# A minibinder for a putative Se/S carrier protein-like domain

The surface covered by the starting binder was mostly one helical stretch of the target, with a charged end and a more hydrophobic middle, flanked by a strand and the C-terminal loop. The target was a putative Se/S carrier protein-like domain-containing protein from Bacillota, and the binder was a 94-residue helical miniprotein. All structures and binding outcomes here were computed, and none was measured.

Target sequence: MLHYLLMCRSLTYAQRASRALERIGITAIITKAPKSATGQGCSYCVKVSEKNLTRSIATLNTAGLGPTRIFLVLDDGSVQEVS

Starting binder: SRLIEESLREVRREFPHISSQNLTLYRVVAVYLQRAARAAAEADGPGDPDAIEAAEDARANSDAFAEVLRLQGFLDRDRLMGHLRRLYARFRAQ

Backbone model:
Amino acid sequence: MLHYLLMCRSLTYAQRASRALERIGITAIITKAPKSATGQGCSYCVKVSEKNLTRSIATLNTAGLGPTRIFLVLDDGSVQEVS
Amino acid sequence: SRLIEESLREVRREFPHISSQNLTLYRVVAVYLQRAARAAAEADGPGDPDAIEAAEDARANSDAFAEVLRLQGFLDRDRLMGHLRRLYARFRAQ
């Protein structure tokens, strides 16, 4: 099952993003960005399923919480940036 | 997938400044349209729950993409969404 990581500028933004998505029924798990994706190691992401990516982006953009970067996580666990 | 790649090439030609993010969202919507077309073709009657779910997922993704474009002020939003409608028609014709 494919999923996406929506990078947030801080843990506070990730918490707000997660709450906004959960309010509309989208499961949104906060996790740390993978080191391979950021190079710096201290960023937070919201994890959403593939089916929910577009609704998540629309919702977050409306709330002013749009992600800074977007990553695809493949079934084998590899990560690629798609923003 | 071959039709999706062809459609993306057409979109790149007609919208040469389209963002990577919008191309990614276009591809996601296209995948859900393809799944909906396949499920419709394989449906066991008009109440088939797999076909209903696939259609709902495709509509939700299409509507959300249109909303993303609206919030961005994307010029020619209707023309870009038209590419998705034509792509869906091609999936249904397979």

The binder's second and third helices lay against the target's helical stretch from E50 to T62, and the second also reached the target's I70 and V82. Each trial altered the reference, meaning the best design up to that point, and only a variant that outperformed it was carried forward.

## Trial 1: Y32H and E53Q

The binder's Y32 lay against the target's E50 and K51, hydrogen bonding to E50 and to the K51 backbone. The binder's E53 had no lasting contact. In a word, the prediction for Y32H with E53Q was worse, and by a wide margin. No reliable complex emerged. Histidine may have been too short to replace tyrosine's contacts, but its effect could not be separated from that of E53Q.

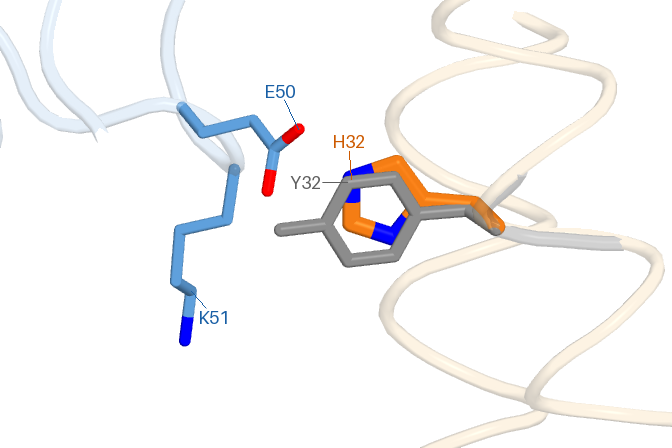
Y32H overlaid on the reference pose near the target's E50 and K51, with the old side chain gray, the new one orange and target residues blue. Dashes in these pictures mark polar contacts in a single prediction; some don't hold up in repeat predictions, and the text doesn't count them.

## Trial 2: V28A and L71I

The binder's V28, on helix 2, grazed the target's Y4, E50, L53 and T54, while L71, on helix 3, rested on the target's T62. With V28A and L71I, predicted binding went down sharply. The binding mode became uncertain. Alanine may have left a gap, or isoleucine's branch near the backbone may have fitted the helix poorly.

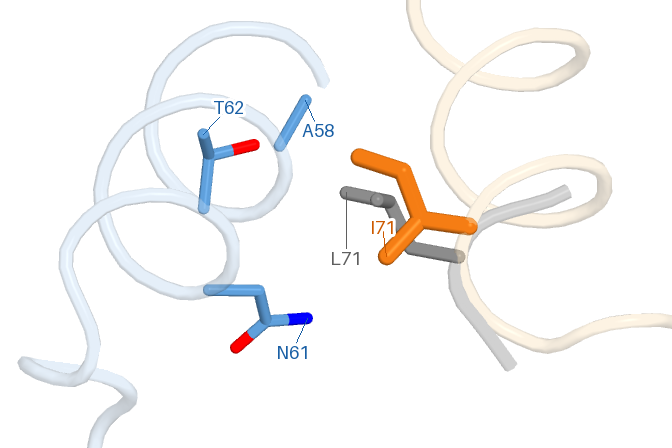
L71I with the target's A58, N61 and T62.

## Trial 3: V68T and A93S

The binder's V68 sat against the target's I57 and A58, whereas A93, on helix 4, was outside the interface. V68T with A93S was expected to lower affinity greatly, and the variant could not be placed with confidence. Threonine resembles valine in shape but brings a hydroxyl to a nonpolar patch, making V68T the likelier cause, though it was not tested alone.

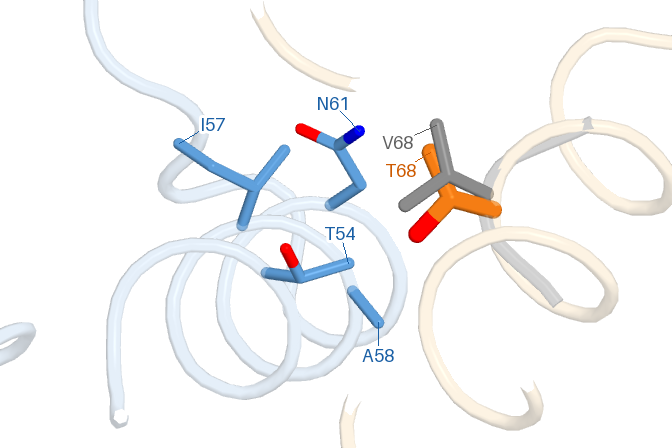
V68T overlaid on the reference pose, with the target's T54, I57, A58 and N61.

## Trial 4: D57R and E67I

On binder helix 3, D57 formed a salt bridge with the target's K51, and E67 leaned on the target's A58. D57R with E67I gave a much worse predicted binder, with no dependable pose. Arginine would set a positive charge beside the lysine, a plausible penalty, although E67I may have contributed.

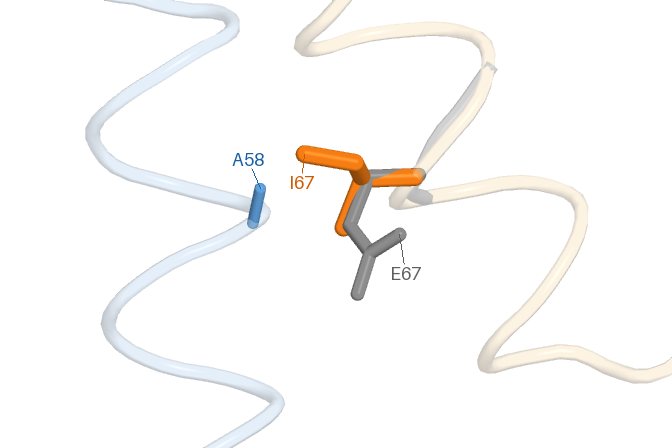
E67I overlaid on the reference pose beside the target's A58.

## Trial 5: Y32D and L71V

The binder's Y32 still hydrogen bonded to the target's E50 and K51, and L71 still met the target's T62. Here Y32D with L71V lowered predicted binding. D32 lost touch with the target, and V71 only brushed T62. The binder's N61 gave up its hydrogen bond to the target's T54, while its S20 picked up the target's S83. Both replacements probably lacked reach, and aspartate may also have been repelled by the target's E50.

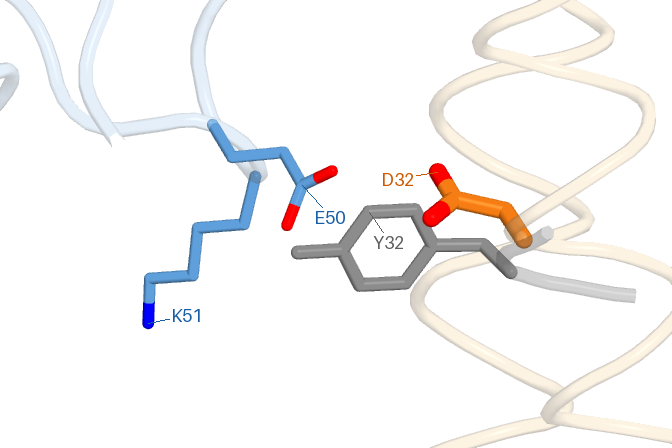
Y32D with the target's E50 and K51.

## Trial 6: Y32R

This substitution changed only the binder's Y32, the hydrogen-bonding partner of the target's E50 and K51. The Y32R variant showed better predicted binding and became the reference. R32 lay along K51 without the tyrosine's hydrogen bonds, and the binder's R35 lost its salt bridge to E50, so the contacts did not explain the gain. A long, positive side chain near E50 may have suited this spot better than histidine or aspartate.

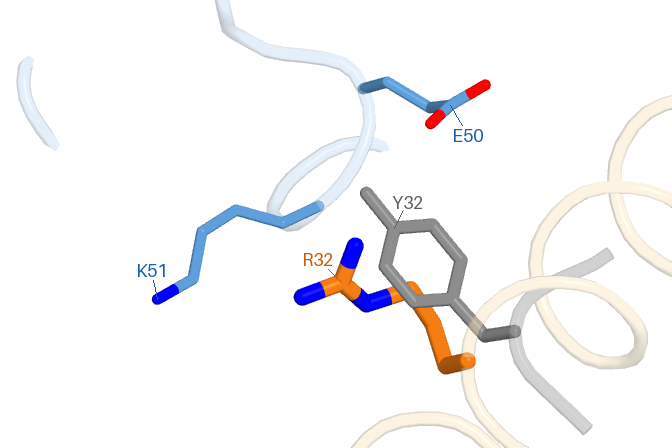
Y32R with the target's E50 and K51.

## Trial 7: D57A

In the new reference, the binder's D57 only just reached the target's K51. The one-word prediction for D57A was worse. The binder moved, bringing A57 against the target's E50 and K51. Its V28, R32 and R35 gained contacts with the target's L53, Y4 and L2, respectively, but its Q21, T24 and L25 came away from the target's I70, V82 and L53. The aspartate may have helped hold an orientation that kept the start of helix 2 seated.

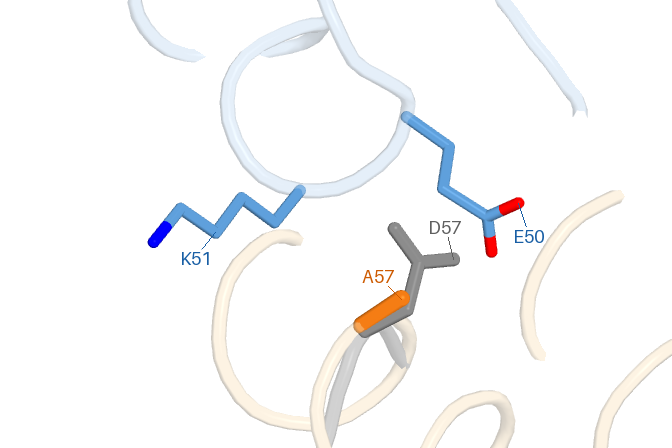
D57A with the target's E50 and K51, the old binder overlaid on the new pose.

## Trial 8: L25F

The binder's L25, on helix 2, nestled among the target's L53, T54 and I57. With L25F, predicted binding fell steeply, and no trustworthy complex was found. Phenylalanine is also hydrophobic, so the likely problem was shape: a broad, rigid ring in a space that fitted leucine.

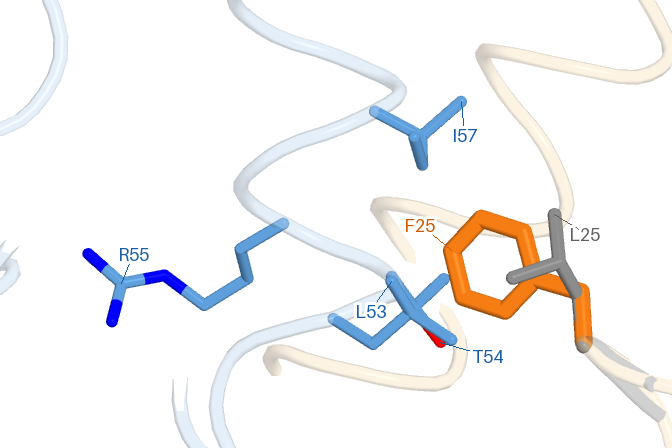
L25F overlaid on the reference pose, with the target's L53, T54, R55 and I57.

## Trial 9: Q34E and L75E

Neither the binder's Q34, on helix 2, nor its L75, in a loop, had a persistent target contact. Q34E with L75E was expected to raise affinity, and both joined Y32R in the reference. Neither glutamate engaged the target, leaving the gain unexplained by contacts. An indirect effect on the binder's fold or surface charge was possible, but neither substitution could be credited alone.

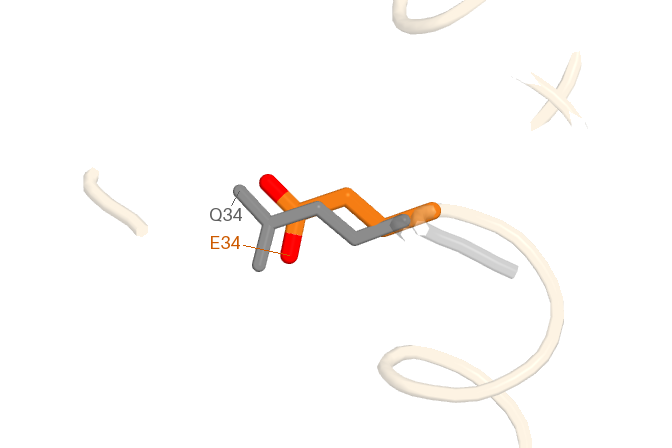
Q34E, with no target residue close enough to be drawn.

## Trial 10: T24M and V28G

On binder helix 2, T24 rested on the target's Y4 and V82, and V28 lightly met the target's Y4, E50, L53 and T54. T24M with V28G made a far poorer predicted binder whose position was unresolved. Methionine may have crowded its neighbours, while glycine removes a side chain and tends to weaken helices. Either could have been responsible.

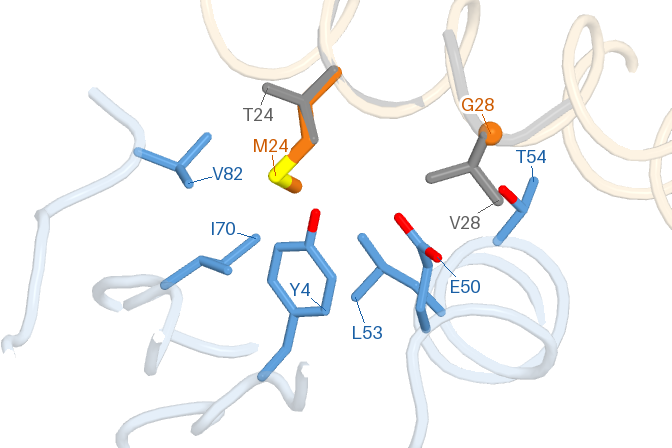
T24M and V28G overlaid on the reference pose, with the target's Y4, E50, L53, T54, I70 and V82.

## Trial 11: N61H and A64V

On binder helix 3, N61 skimmed the target's K51 and T54, and A64 sat against the target's T54 and R55. Here N61H with A64V lowered predicted binding greatly, leaving no credible pose. Both substitutions added bulk where the helices ran close together, and one or both may have wedged them apart.

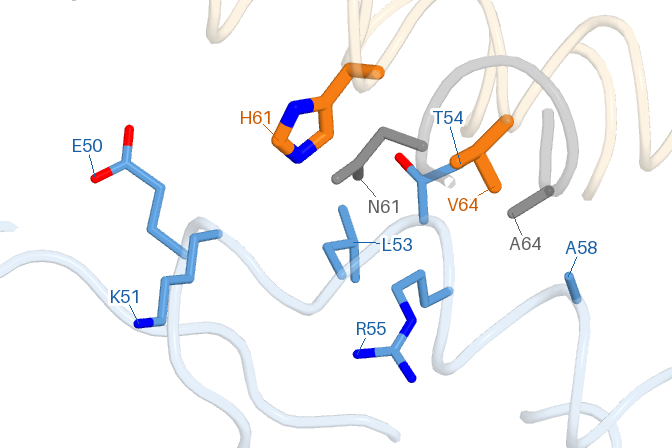
N61H and A64V with the target's E50, K51, L53, T54, R55 and A58.

## Trial 12: T24W and E67M

The binder's T24 contacted the target's Y4 and V82, while E67 now made only glancing contact with the target's T62. The T24W and E67M variant showed much poorer predicted binding and could not be docked reliably. As with methionine, a larger residue at position 24 may not have fitted, though both were tested alongside another substitution.

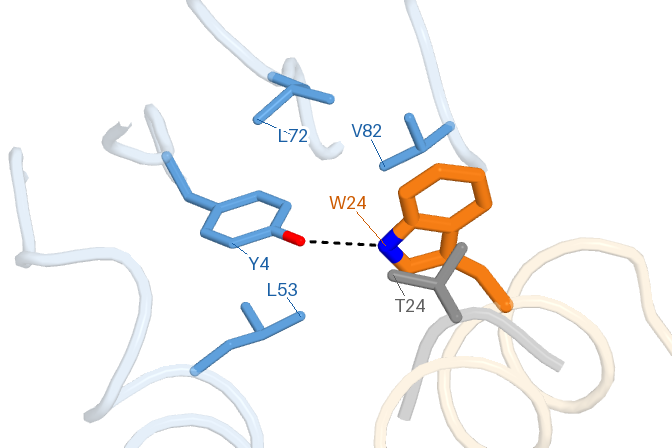
T24W with the target's Y4, L53, L72 and V82.

## Trial 13: S20K and L25R

The binder's S20 brushed the target's V82 and S83, and L25 occupied the patch formed by the target's L53, T54 and I57. Summed up briefly, the prediction for S20K with L25R was far worse. No convincing pose remained. Forcing a long, charged arginine into this largely nonpolar patch was the more obvious liability, but S20K could not be cleared.

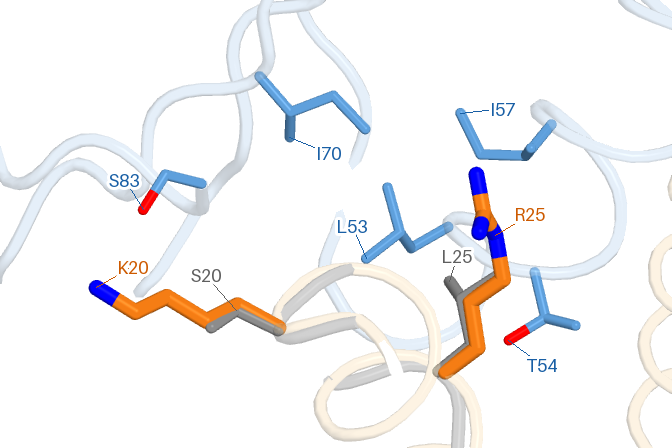
S20K and L25R overlaid on the reference pose, with the target's L53, T54, I57, I70 and S83.

## Trial 14: E5R and D50E

The binder's E5, on helix 1, and D50, on helix 3, had no regular contact with the target. With E5R and D50E, predicted binding went up, and both were carried forward. Neither new side chain engaged the target. However, the binder's R27 gained a hydrogen bond to the target's Y4 and a salt bridge to the target's E50, which V28 also settled against, while L71 left the target's T62. The pair may have acted indirectly by adjusting how helix 2 was presented.

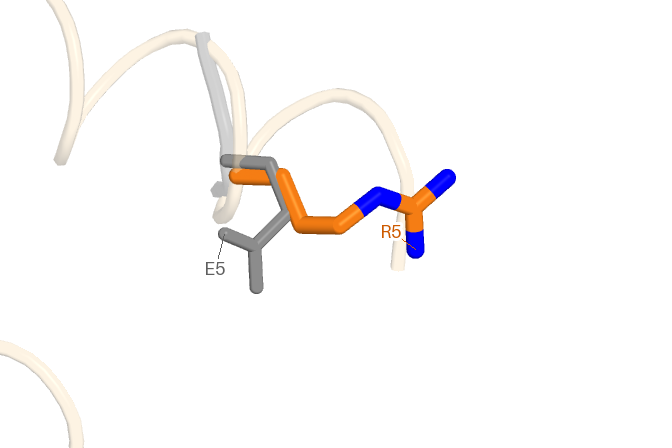
E5R, with no target residue near enough to be shown.

## Trial 15: D57A

In this reference, the binder's D57 no longer held any consistent target contact. D57A was expected to lower affinity by a large margin. The binder again changed position, with A57 against the target's E50 and K51. Its R32 gained the target's Y4 and E50, and its Q21 met the target's N61. Meanwhile its T24 and R27 lost Y4, and L25 lost the target's L53. Even without a direct contact, the aspartate may have discouraged this alternative arrangement, perhaps by repelling the target's E50.

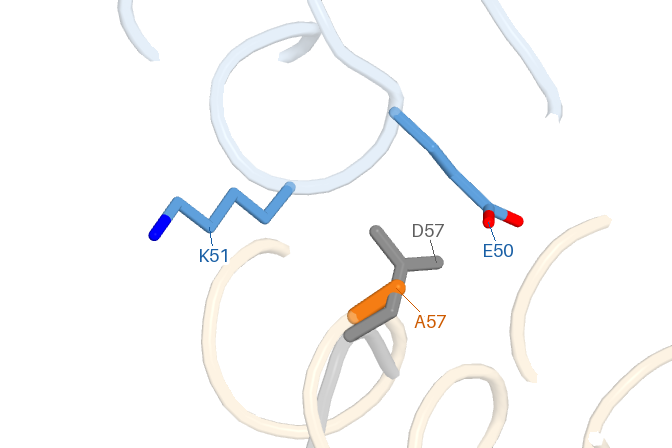
D57A near the target's E50 and K51, with the old binder superimposed on the new pose.

## Trial 16: Q21D and D57A

The binder's Q21 lay against the target's I70 and V82, while D57 had no stable partner. Q21D with D57A gave a worse predicted binder. In the displaced complex, D21 met the target's N61, and A57 met the target's E50 and K51. The binder's R32 again gained the target's Y4 and E50, R27 traded Y4 for the target's V82 backbone, and T24 and L25 lost the target's Y4 and L53. The drop was smaller than with D57A alone, so Q21D may have partly compensated, without restoring the pose.

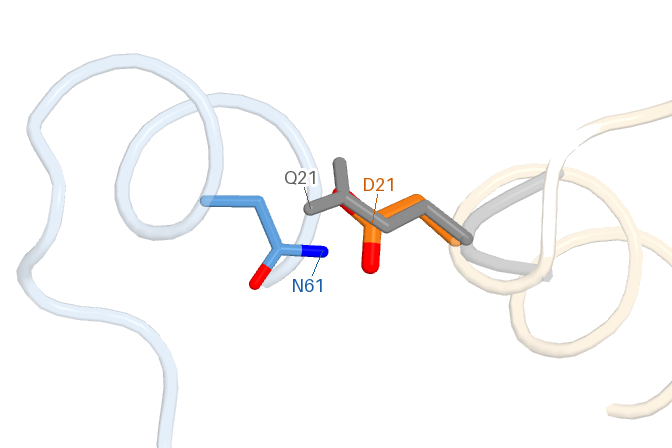
Q21D with the target's N61, the old binder overlaid on the new pose.

## Trial 17: L25M and A64H

The binder's L25 contacted the target's L53, T54 and I57, and A64 faced the target's T54 and R55. Here L25M with A64H cut predicted binding severely, and no well-defined complex resulted. Methionine is a fairly mild replacement for leucine, so crowding by histidine seemed more likely, consistent with the A64V variant. Neither substitution was isolated.

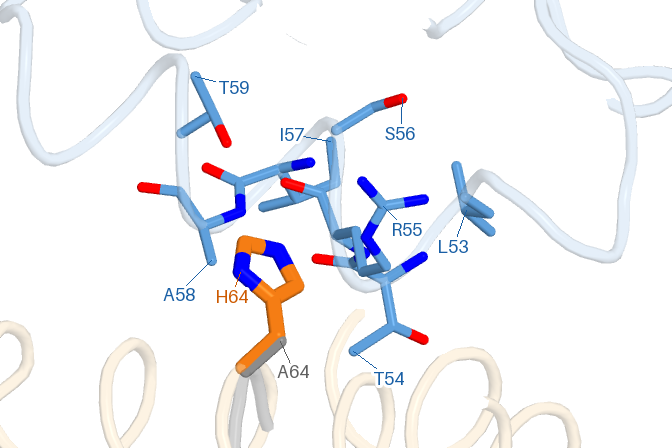
A64H overlaid on the reference pose, with the target's helical residues L53 through T59.

## The final design

The best design was the reference from trial 14, carrying E5R, Y32R, Q34E, D50E and L75E. It was predicted to bind far better than the start, with a confidently modelled interface. Of the substituted residues, only R32 contacted the target.

Final binder: SRLIRESLREVRREFPHISSQNLTLYRVVAVRLERAARAAAEADGPGDPEAIEAAEDARANSDAFAEVLRLQGFEDRDRLMGHLRRLYARFRAQ

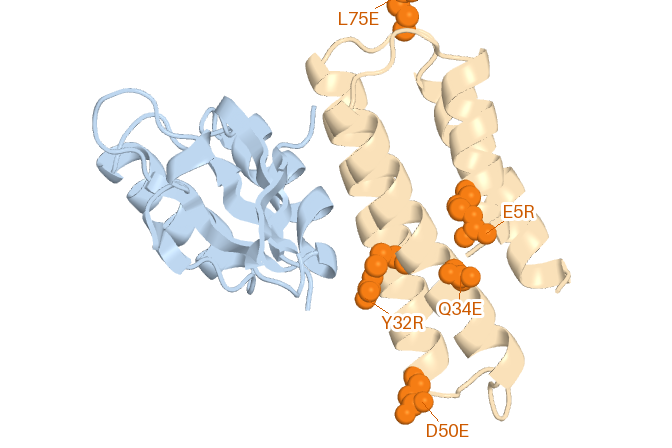
The final complex, with the target pale blue, the binder pale orange and side chains that differ from the start as orange spheres.

## What this target wants from a binder

The predictions favored closely fitted aliphatic side chains along the target's helix: binder L25 against L53, T54 and I57, V29 against T54, A64 against T54 and R55, and V68 against I57 and A58. At the edges, binder L71 met the target's N61, while binder S20, Q21 and the compact T24 covered the target's Y4, I70, V82 and S83.

At the charged end, they favored long, basic residues, with binder R27 bonded to the target's Y4 and E50 and binder R32 along the target's K51. Binder V28 supplied nonpolar contact with the target's E50. Aspartate at binder position 57 was worth keeping even without a direct contact, and positions outside the interface offered predicted gains.

The clearest substitutions to avoid were L25F and D57A, each unfavorable on its own. Paired substitutions also argued, less directly, against bulk at binder positions 24, 61 and 64, smaller residues at 28, charge at 25, polarity at 68 and arginine at 57.